# A minibinder against an aspartate carbamoyltransferase regulatory chain

The starting design is a 63-residue minibinder that pairs two of its strands with the target, the regulatory chain of aspartate carbamoyltransferase from the DPANN group.

Target sequence: MKEDKLKVEKIKNGTVIDHISAGKGLDVYKILKGIEKQSIIIAINVPSTRMKRKDILKIENKQLGTDEFNHVALISPSATVVSIKNYKVIRKHKIDLPDKIKGILKCKNPVCISNYETYIVPEFSVISKDPIVLKCAYCEHEFKM

Starting binder: RKEREEDPMELWDPGSSLRELMKWKKLVVFLSDGPNIKIYVEDDDEIEVIEEEEDEKFRRRKR

A model of the two together, with the target as the first chain:
């Protein structure tokens, strides 16, 4: 019978992050702050003709803003962000690693002032995209992702 | 607020276990419904993942 398989269904409304590098789906989930109250589906190691294997993250009833989905590029630059309404793709978003990263990362330099002051929003400049290298706006320390 | 932000999915760290599951072509599916998380690990022919757009082979027609 057909129902002896688990089916991961289409979502009616929300966001699908497709073409995530296989094994990175949980990391994408973690970098997207504030989605944990939604119904979430993470499918890991899905067959893909484009990538051989991929991960997919489905977020029900939440649309992501540009800053949110561009942060996905820190984890999986290959990813595609798709907005869904009424079971239909209404928009596909091209993600691009932004020149600056704010608010989602802490500086790895333990003496950086951004790690002392709670009112300071950590900020980094992207100085290389392959490999990804960030430069802290406060202490100017450079580090690889 | 004093309560901590605890998300069971953030606590799950597959580490080398995930790499082994992927090596053996297992699919791992997490279904989170707020406090409830279900985890399925199956051979890739035992889970059907229905995608919202046309599948990967559609790109063959872009020429």
């Amino acid at each position: 019978m057909k129902e002896d398989k688990l089916k991961v269904e289409k979502i009616k409304n929300g966001t699908v992050i497709d073409h995530i590098s296989a094994g990175k789906g949980l990391d994408v989930y973690k970098i997207l702050k504030g989605i944990e109250k939604q119904s979430i589906i993470i499918a890991i190691n899905v067959p893909s003709t484009r990538m051989k294997r991929k991960d997919i993250l489905k977020i029900e009833n939440k649309q992501l803003g540009t800053d949110e989905f561009n942060h996905v590029a820190l984890i999986s630059p290959s990813a595609t962000v798709v907005s869904i309404k009424n079971y239909k793709v209404i928009r596909k978003h091209k993600i691009d690693l932004p020149d600056k990263i704010k608010g989602i990362l802490k500086c790895k330099n333990p003496v950086c002032i951004s790690n002392y002051e709670t009112y300071i929003v950590p900020e980094f400049s992207v100085i290389s995209k392959d490999p990804i290298v960030l430069k802290c706006a406060y202490c100017e320390h450079e580090f690889k992702m | 607020r004093k309560e901590r932000e605890e998300d069971p999915m953030e606590l799950w760290d597959p580490g080398s276990s995930l790499r082994e599951l992927m090596k053996w072509k297992k699919l791992v599916v997490f279904l989170s419904d707020g406090p409830n998380i279900k985890i399925y690990v199956e051979d890739d022919d035992e889970i059907e993942v229905i995608e919202e757009e046309e599948d990967e082979k559609f790109r063959r027609r872009k020429r």

Binder strand 1 runs along target I40 to I44, and strand 3 along target L6 to V8. Helix 1 covers a patch around target L26, while an acidic loop reaches target K54, K58 and K92. All structures and binding effects described here are computed, not measured.

Each design makes substitutions in the current lead, the best binder so far, and is compared with it.

## The paired strands and their neighboring loops

The first design makes E48I in strand 3, where the glutamate forms backbone hydrogen bonds with target L6 and V8 and rests against target K7. Predicted affinity decreases sharply. No reliable binding pose emerges, so the cause is uncertain, although losing an acid beside a lysine may contribute.

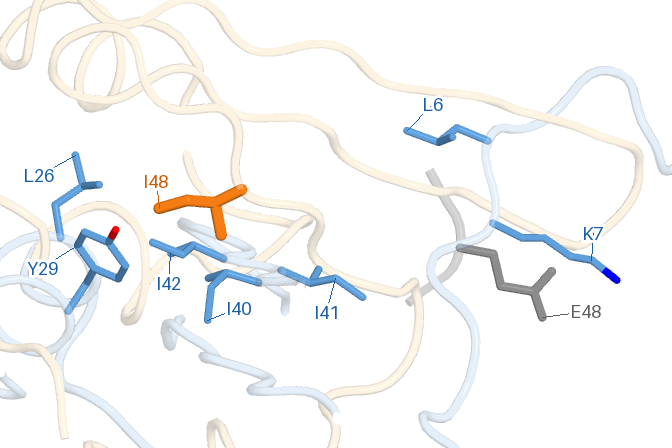
E48I laid onto the earlier pose near target L6 and K7, with the old side chain gray, the new one orange and target residues blue. Dashes in these pictures mark polar contacts in a single prediction; the text goes by what most predictions agree on, which may be fewer bonds.

V28W/I50Q/E56Q/R59H alters two strand-pairing positions. Binder V28 pairs with target I44, while I50 pairs with target V8 and touches target E9 and K10; E56 and R59 have no steady contacts. The design is strongly disfavored by the calculation. Without a dependable pose, no single substitution can be blamed.

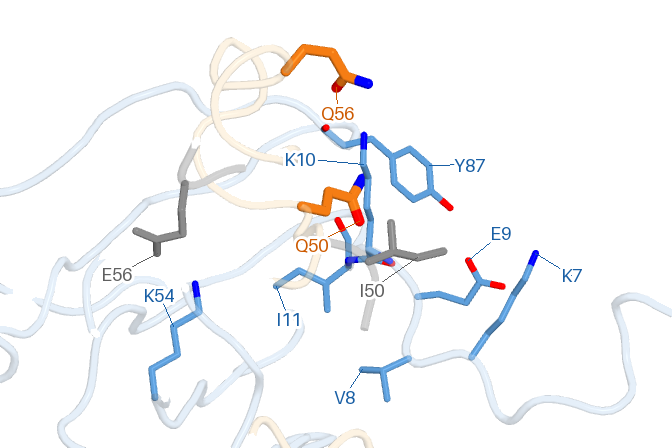
I50Q and E56Q laid onto the earlier pose, with target K7 to I11 and K54.

In S32K/D55E, the serine pairs with target I40 through its backbone, and the aspartate has no lasting partner. Predicted binding is improved, and this becomes the current lead. Binder K32 keeps the pairing, lies against target Y29 and I40, and hydrogen-bonds to the target E36 backbone. E55 gains a salt bridge with target K54 and hydrogen bonds to target H19, S48 and T49. Greater reach probably helps, though the two contributions cannot be separated.

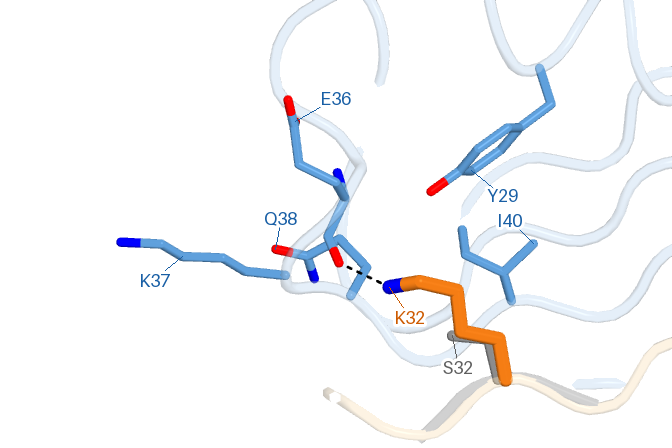
S32K with target Y29, E36 and I40.

F30V shrinks a strand 1 side chain that lies on target L26, I42 and I44. It is predicted to be tolerated, with no gain, and the lead stays. Valine preserves the backbone pairing with target I42 but loses the ring's packing, suggesting that the pairing matters more here.

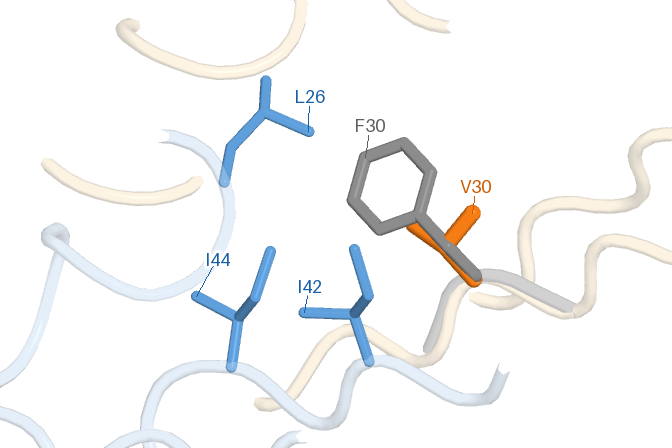
F30V with target L26, I42 and I44.

L27I changes a leucine that touches target V46. The predicted effect is positive, and the substitution is carried forward. Isoleucine contacts both target V46 and P47. Its branch near the backbone may fit this nonpolar spot better, and it also suits a strand.

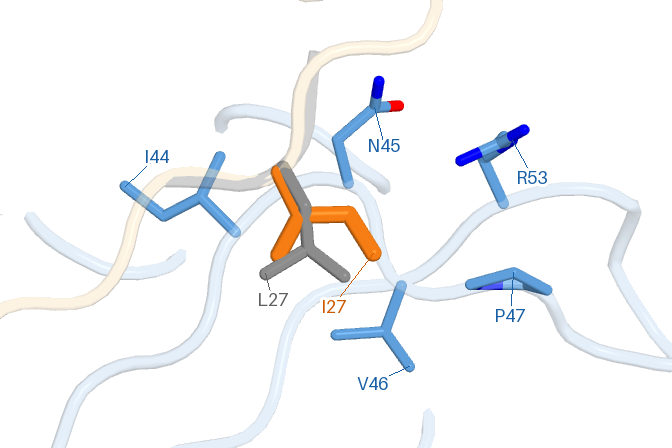
L27I with target I44 to P47 and R53.

I47V/E48T changes adjacent strand 3 residues: I47 sits on target L6, and E48 pairs with target L6 and V8. This is predicted to be severely damaging. Binder V47 still touches target L6, but T48 has no stable contact, so weakened strand pairing is a plausible cause.

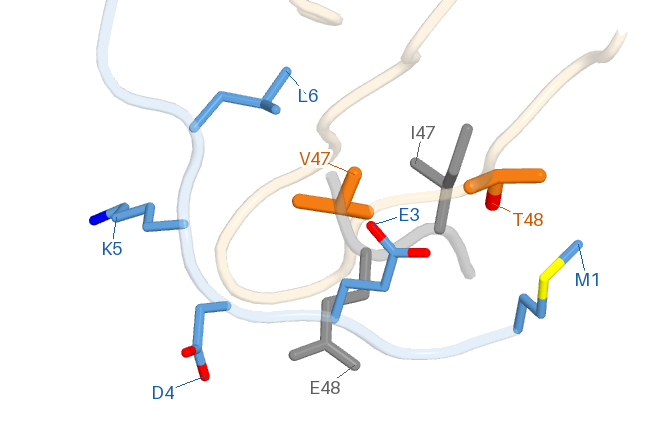
I47V/E48T near target K5 and L6, with the old binder laid onto the new pose.

Next comes K26L/V28A/I47V/E53T. The original residues supply a backbone hydrogen bond to target N45, pairing with target I44, packing on target L6 and a salt bridge to target K92, respectively. Predicted binding is greatly reduced. The binder has no convincing placement, which leaves the individual effects unknown.

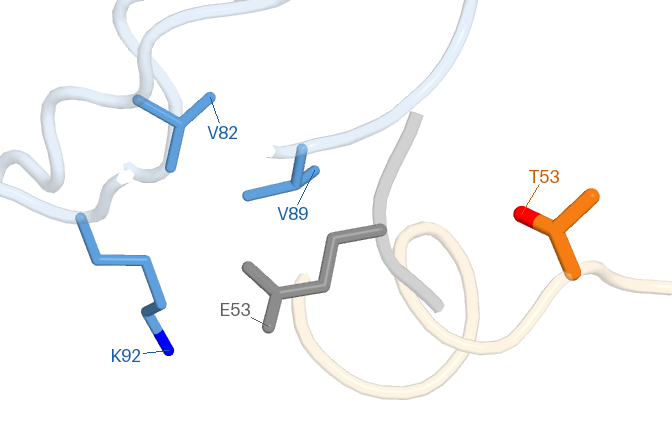
E53T laid onto the earlier pose, with target V82, V89 and K92.

## Helix 1 and the acidic stretch

D7E/P14Y/K25G/E51P spans much of the binder. D7 contacts target Y29 and E36, P14 rests on target L26, and K25 grazes target N45 and R53. E51 touches target I56 and forms a salt bridge with target K54, but also sits near the like charge of target D18.

The combination is favored by the calculation and becomes the current lead. None of the new residues makes substantial contact. Instead, binder L11, W12 and L18 gain packing on target Y29, K30 and L26, respectively. A reseated helix and relief of repulsion from target D18 could both help, but no substitution is isolated.

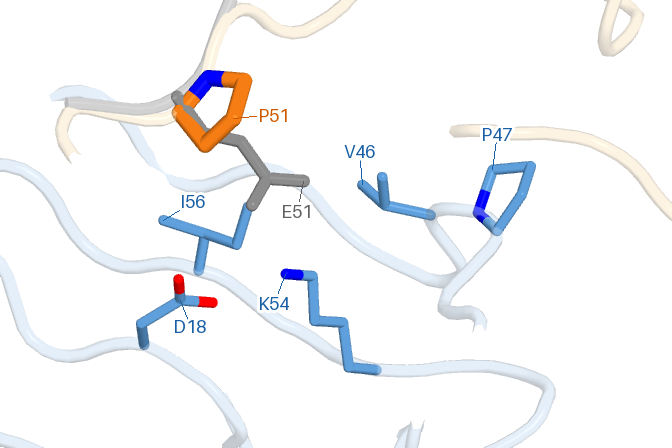
E51P with target D18, K54 and I56.

E48T now appears alone, replacing the glutamate paired with target L6 and V8. Predicted affinity decreases. The backbone hydrogen bonds survive this time, which points to a role for the side chain, perhaps attraction to nearby target K5 and K7.

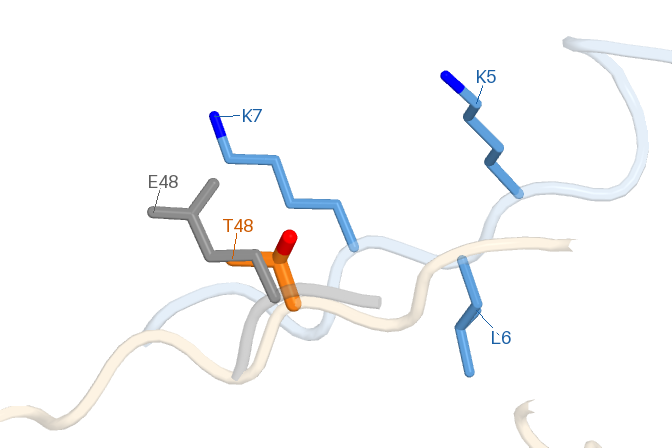
E48T with target K5, L6 and K7.

W12M/K57V replaces a tryptophan lying on target Y29 and K30 and a lysine that only brushes target T49. Predicted binding is essentially unchanged, so the lead is retained. Binder M12 touches target L26 and K30, while V57 has no steady partner. A flexible nonpolar chain appears able to stand in for the ring.

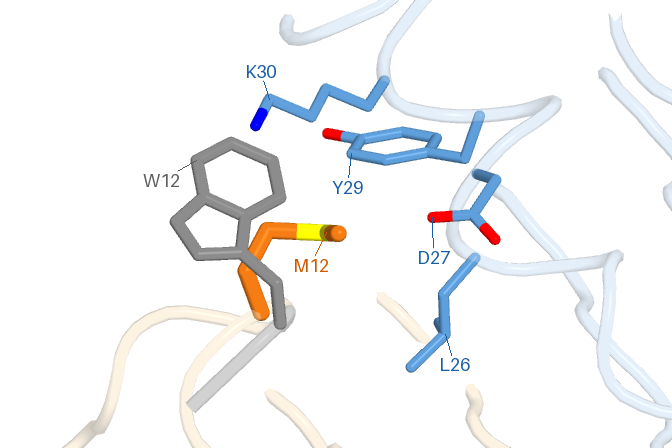
W12M with target L26, Y29 and K30.

F30W/E46R/V49P/E52W touches both paired strands and the acidic loop. Binder F30 covers target L26, I42 and I44; E46 pairs with target L6; and V49 contacts target V8, A43 and V46. E52 fits among target K10, V16 and I84, with a salt bridge to target K58 and a hydrogen bond to the target I11 backbone.

The predicted effect is negative. Binder W30 and R46 keep their pairing, but P49 loses its packing and W52 makes only glancing contact. Those losses are likely contributors, especially as proline suits strands poorly and tryptophan cannot form a salt bridge.

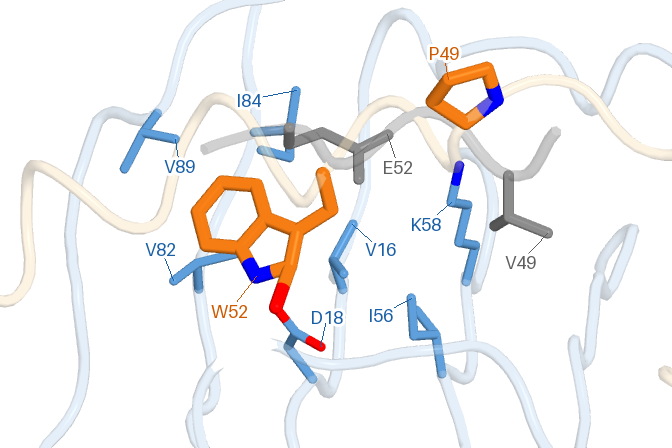
E52W and V49P with target V16, D18, I56, K58 and I84.

G15R adds a side chain at a helix position with no regular target contact. The calculation is about neutral, and the substitution is not kept. Arginine reaches target L26, but this added contact apparently contributes little.

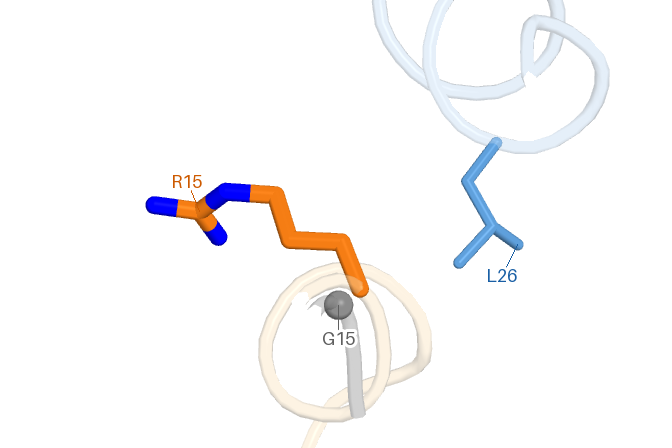
G15R with target L26.

In L18F/E48D/E52N/E55D, the leucine initially touches target L26 and I44, and E48 pairs with target L6 and V8. Binder E52 and E55 form salt bridges with target K58 and K54, and E55 also hydrogen-bonds to target S48, T49 and R50.

Predicted binding is reduced. Binder D48 remains paired, but F18 loses target I44, N52 loses its salt bridge, and D55 scarcely reaches the target. The loop seems to need glutamate's length and charge, though the blame cannot be apportioned.

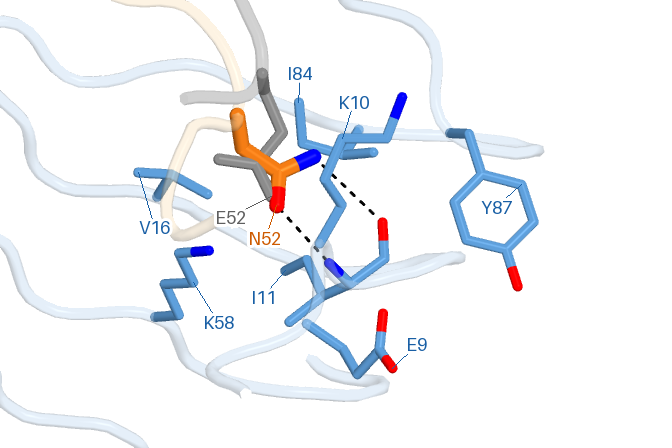
E52N with target K10, I11, V16, K58 and I84.

M22L changes a helix residue spanning target A22, G23, I44 and N45. It is disfavored by the calculation. Leucine retains target I44 and N45 but misses A22 and G23, and binder L11 and L18 also lose helix contacts. Methionine's longer, unbranched chain probably bridges these surfaces better.

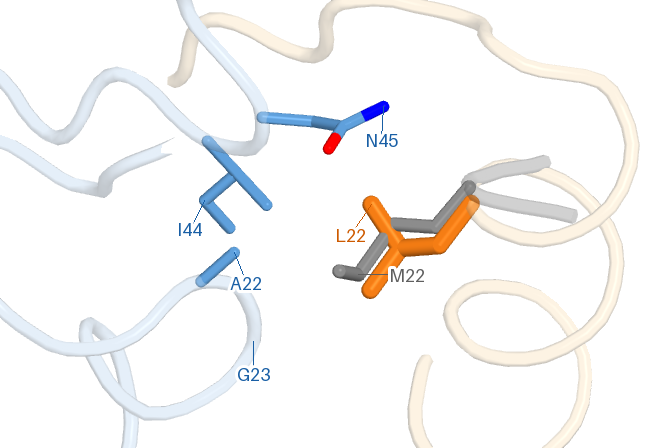
M22L with target A22, G23, I44 and N45.

## The edge beside target L6

E48M puts a long, neutral side chain in place of the glutamate paired with target L6 and V8. The substitution is predicted to be damaging. Pairing persists, so the contacts do not explain the result. Loss of charge near the target lysines would fit the isoleucine, threonine and methionine results, while aspartate appears only alongside other changes.

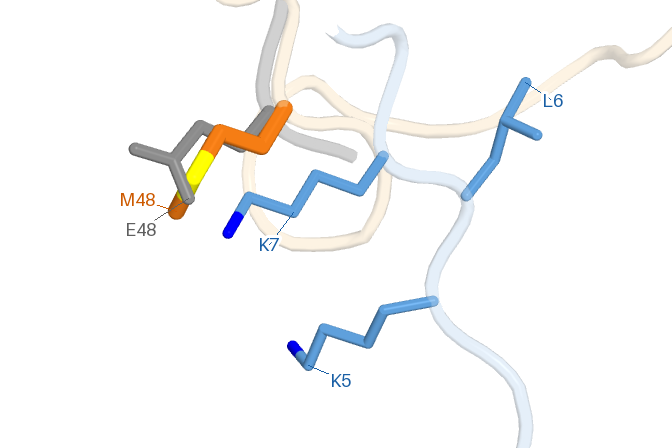
E48M with target K5, L6 and K7.

E42V/E46D alters a strand 2 glutamate without steady contacts and a loop glutamate whose backbone pairs with target L6. Predicted affinity stays about level, and the lead is unchanged. Binder V42 just brushes target L6 and D46 keeps the pairing, consistent with neither side chain being central.

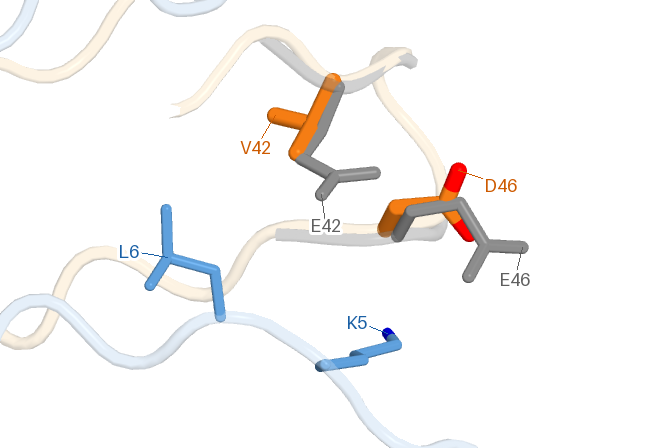
E46D and E42V with target K5 and L6.

## The whole interface

The best design carries D7E/P14Y/K25G/L27I/S32K/E51P/D55E. It has a confidently modelled interface and is strongly favored over the start by the calculation.

Final binder: RKEREEEPMELWDYGSSLRELMKWGKIVVFLKDGPNIKIYVEDDDEIEVIPEEEEEKFRRRKR

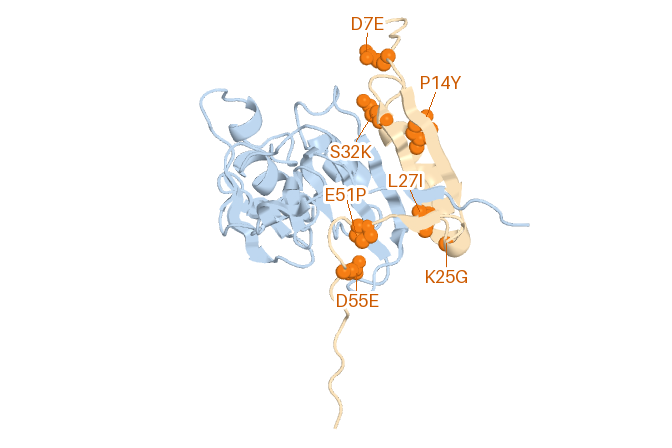
The final complex, with the target pale blue, the binder pale orange and side chains that differ from the start as orange spheres.

The predictions favor a binder that preserves backbone pairing with both target segments, I40 to I44 and L6 to V8. Along those strands, they prefer isoleucine at binder position 27, against target V46 and P47, and glutamate at 48, beside the target lysines. Binder V49 supplies nonpolar packing, while position 30 tolerates a smaller residue. In the helix, methionine is preferred at 22, with L11, W12 and L18 covering the target surface around L26, Y29 and K30.

On evidence from combined substitutions, the polar contacts are best served by lysine at binder position 32 and glutamates at 52 and 55, which reach target K58 and K54. The changes to avoid are a neutral residue at 48 and leucine at 22, and, less certainly, proline at 49, shorter or uncharged residues at 52 and 55, and an acid at 51 beside target D18.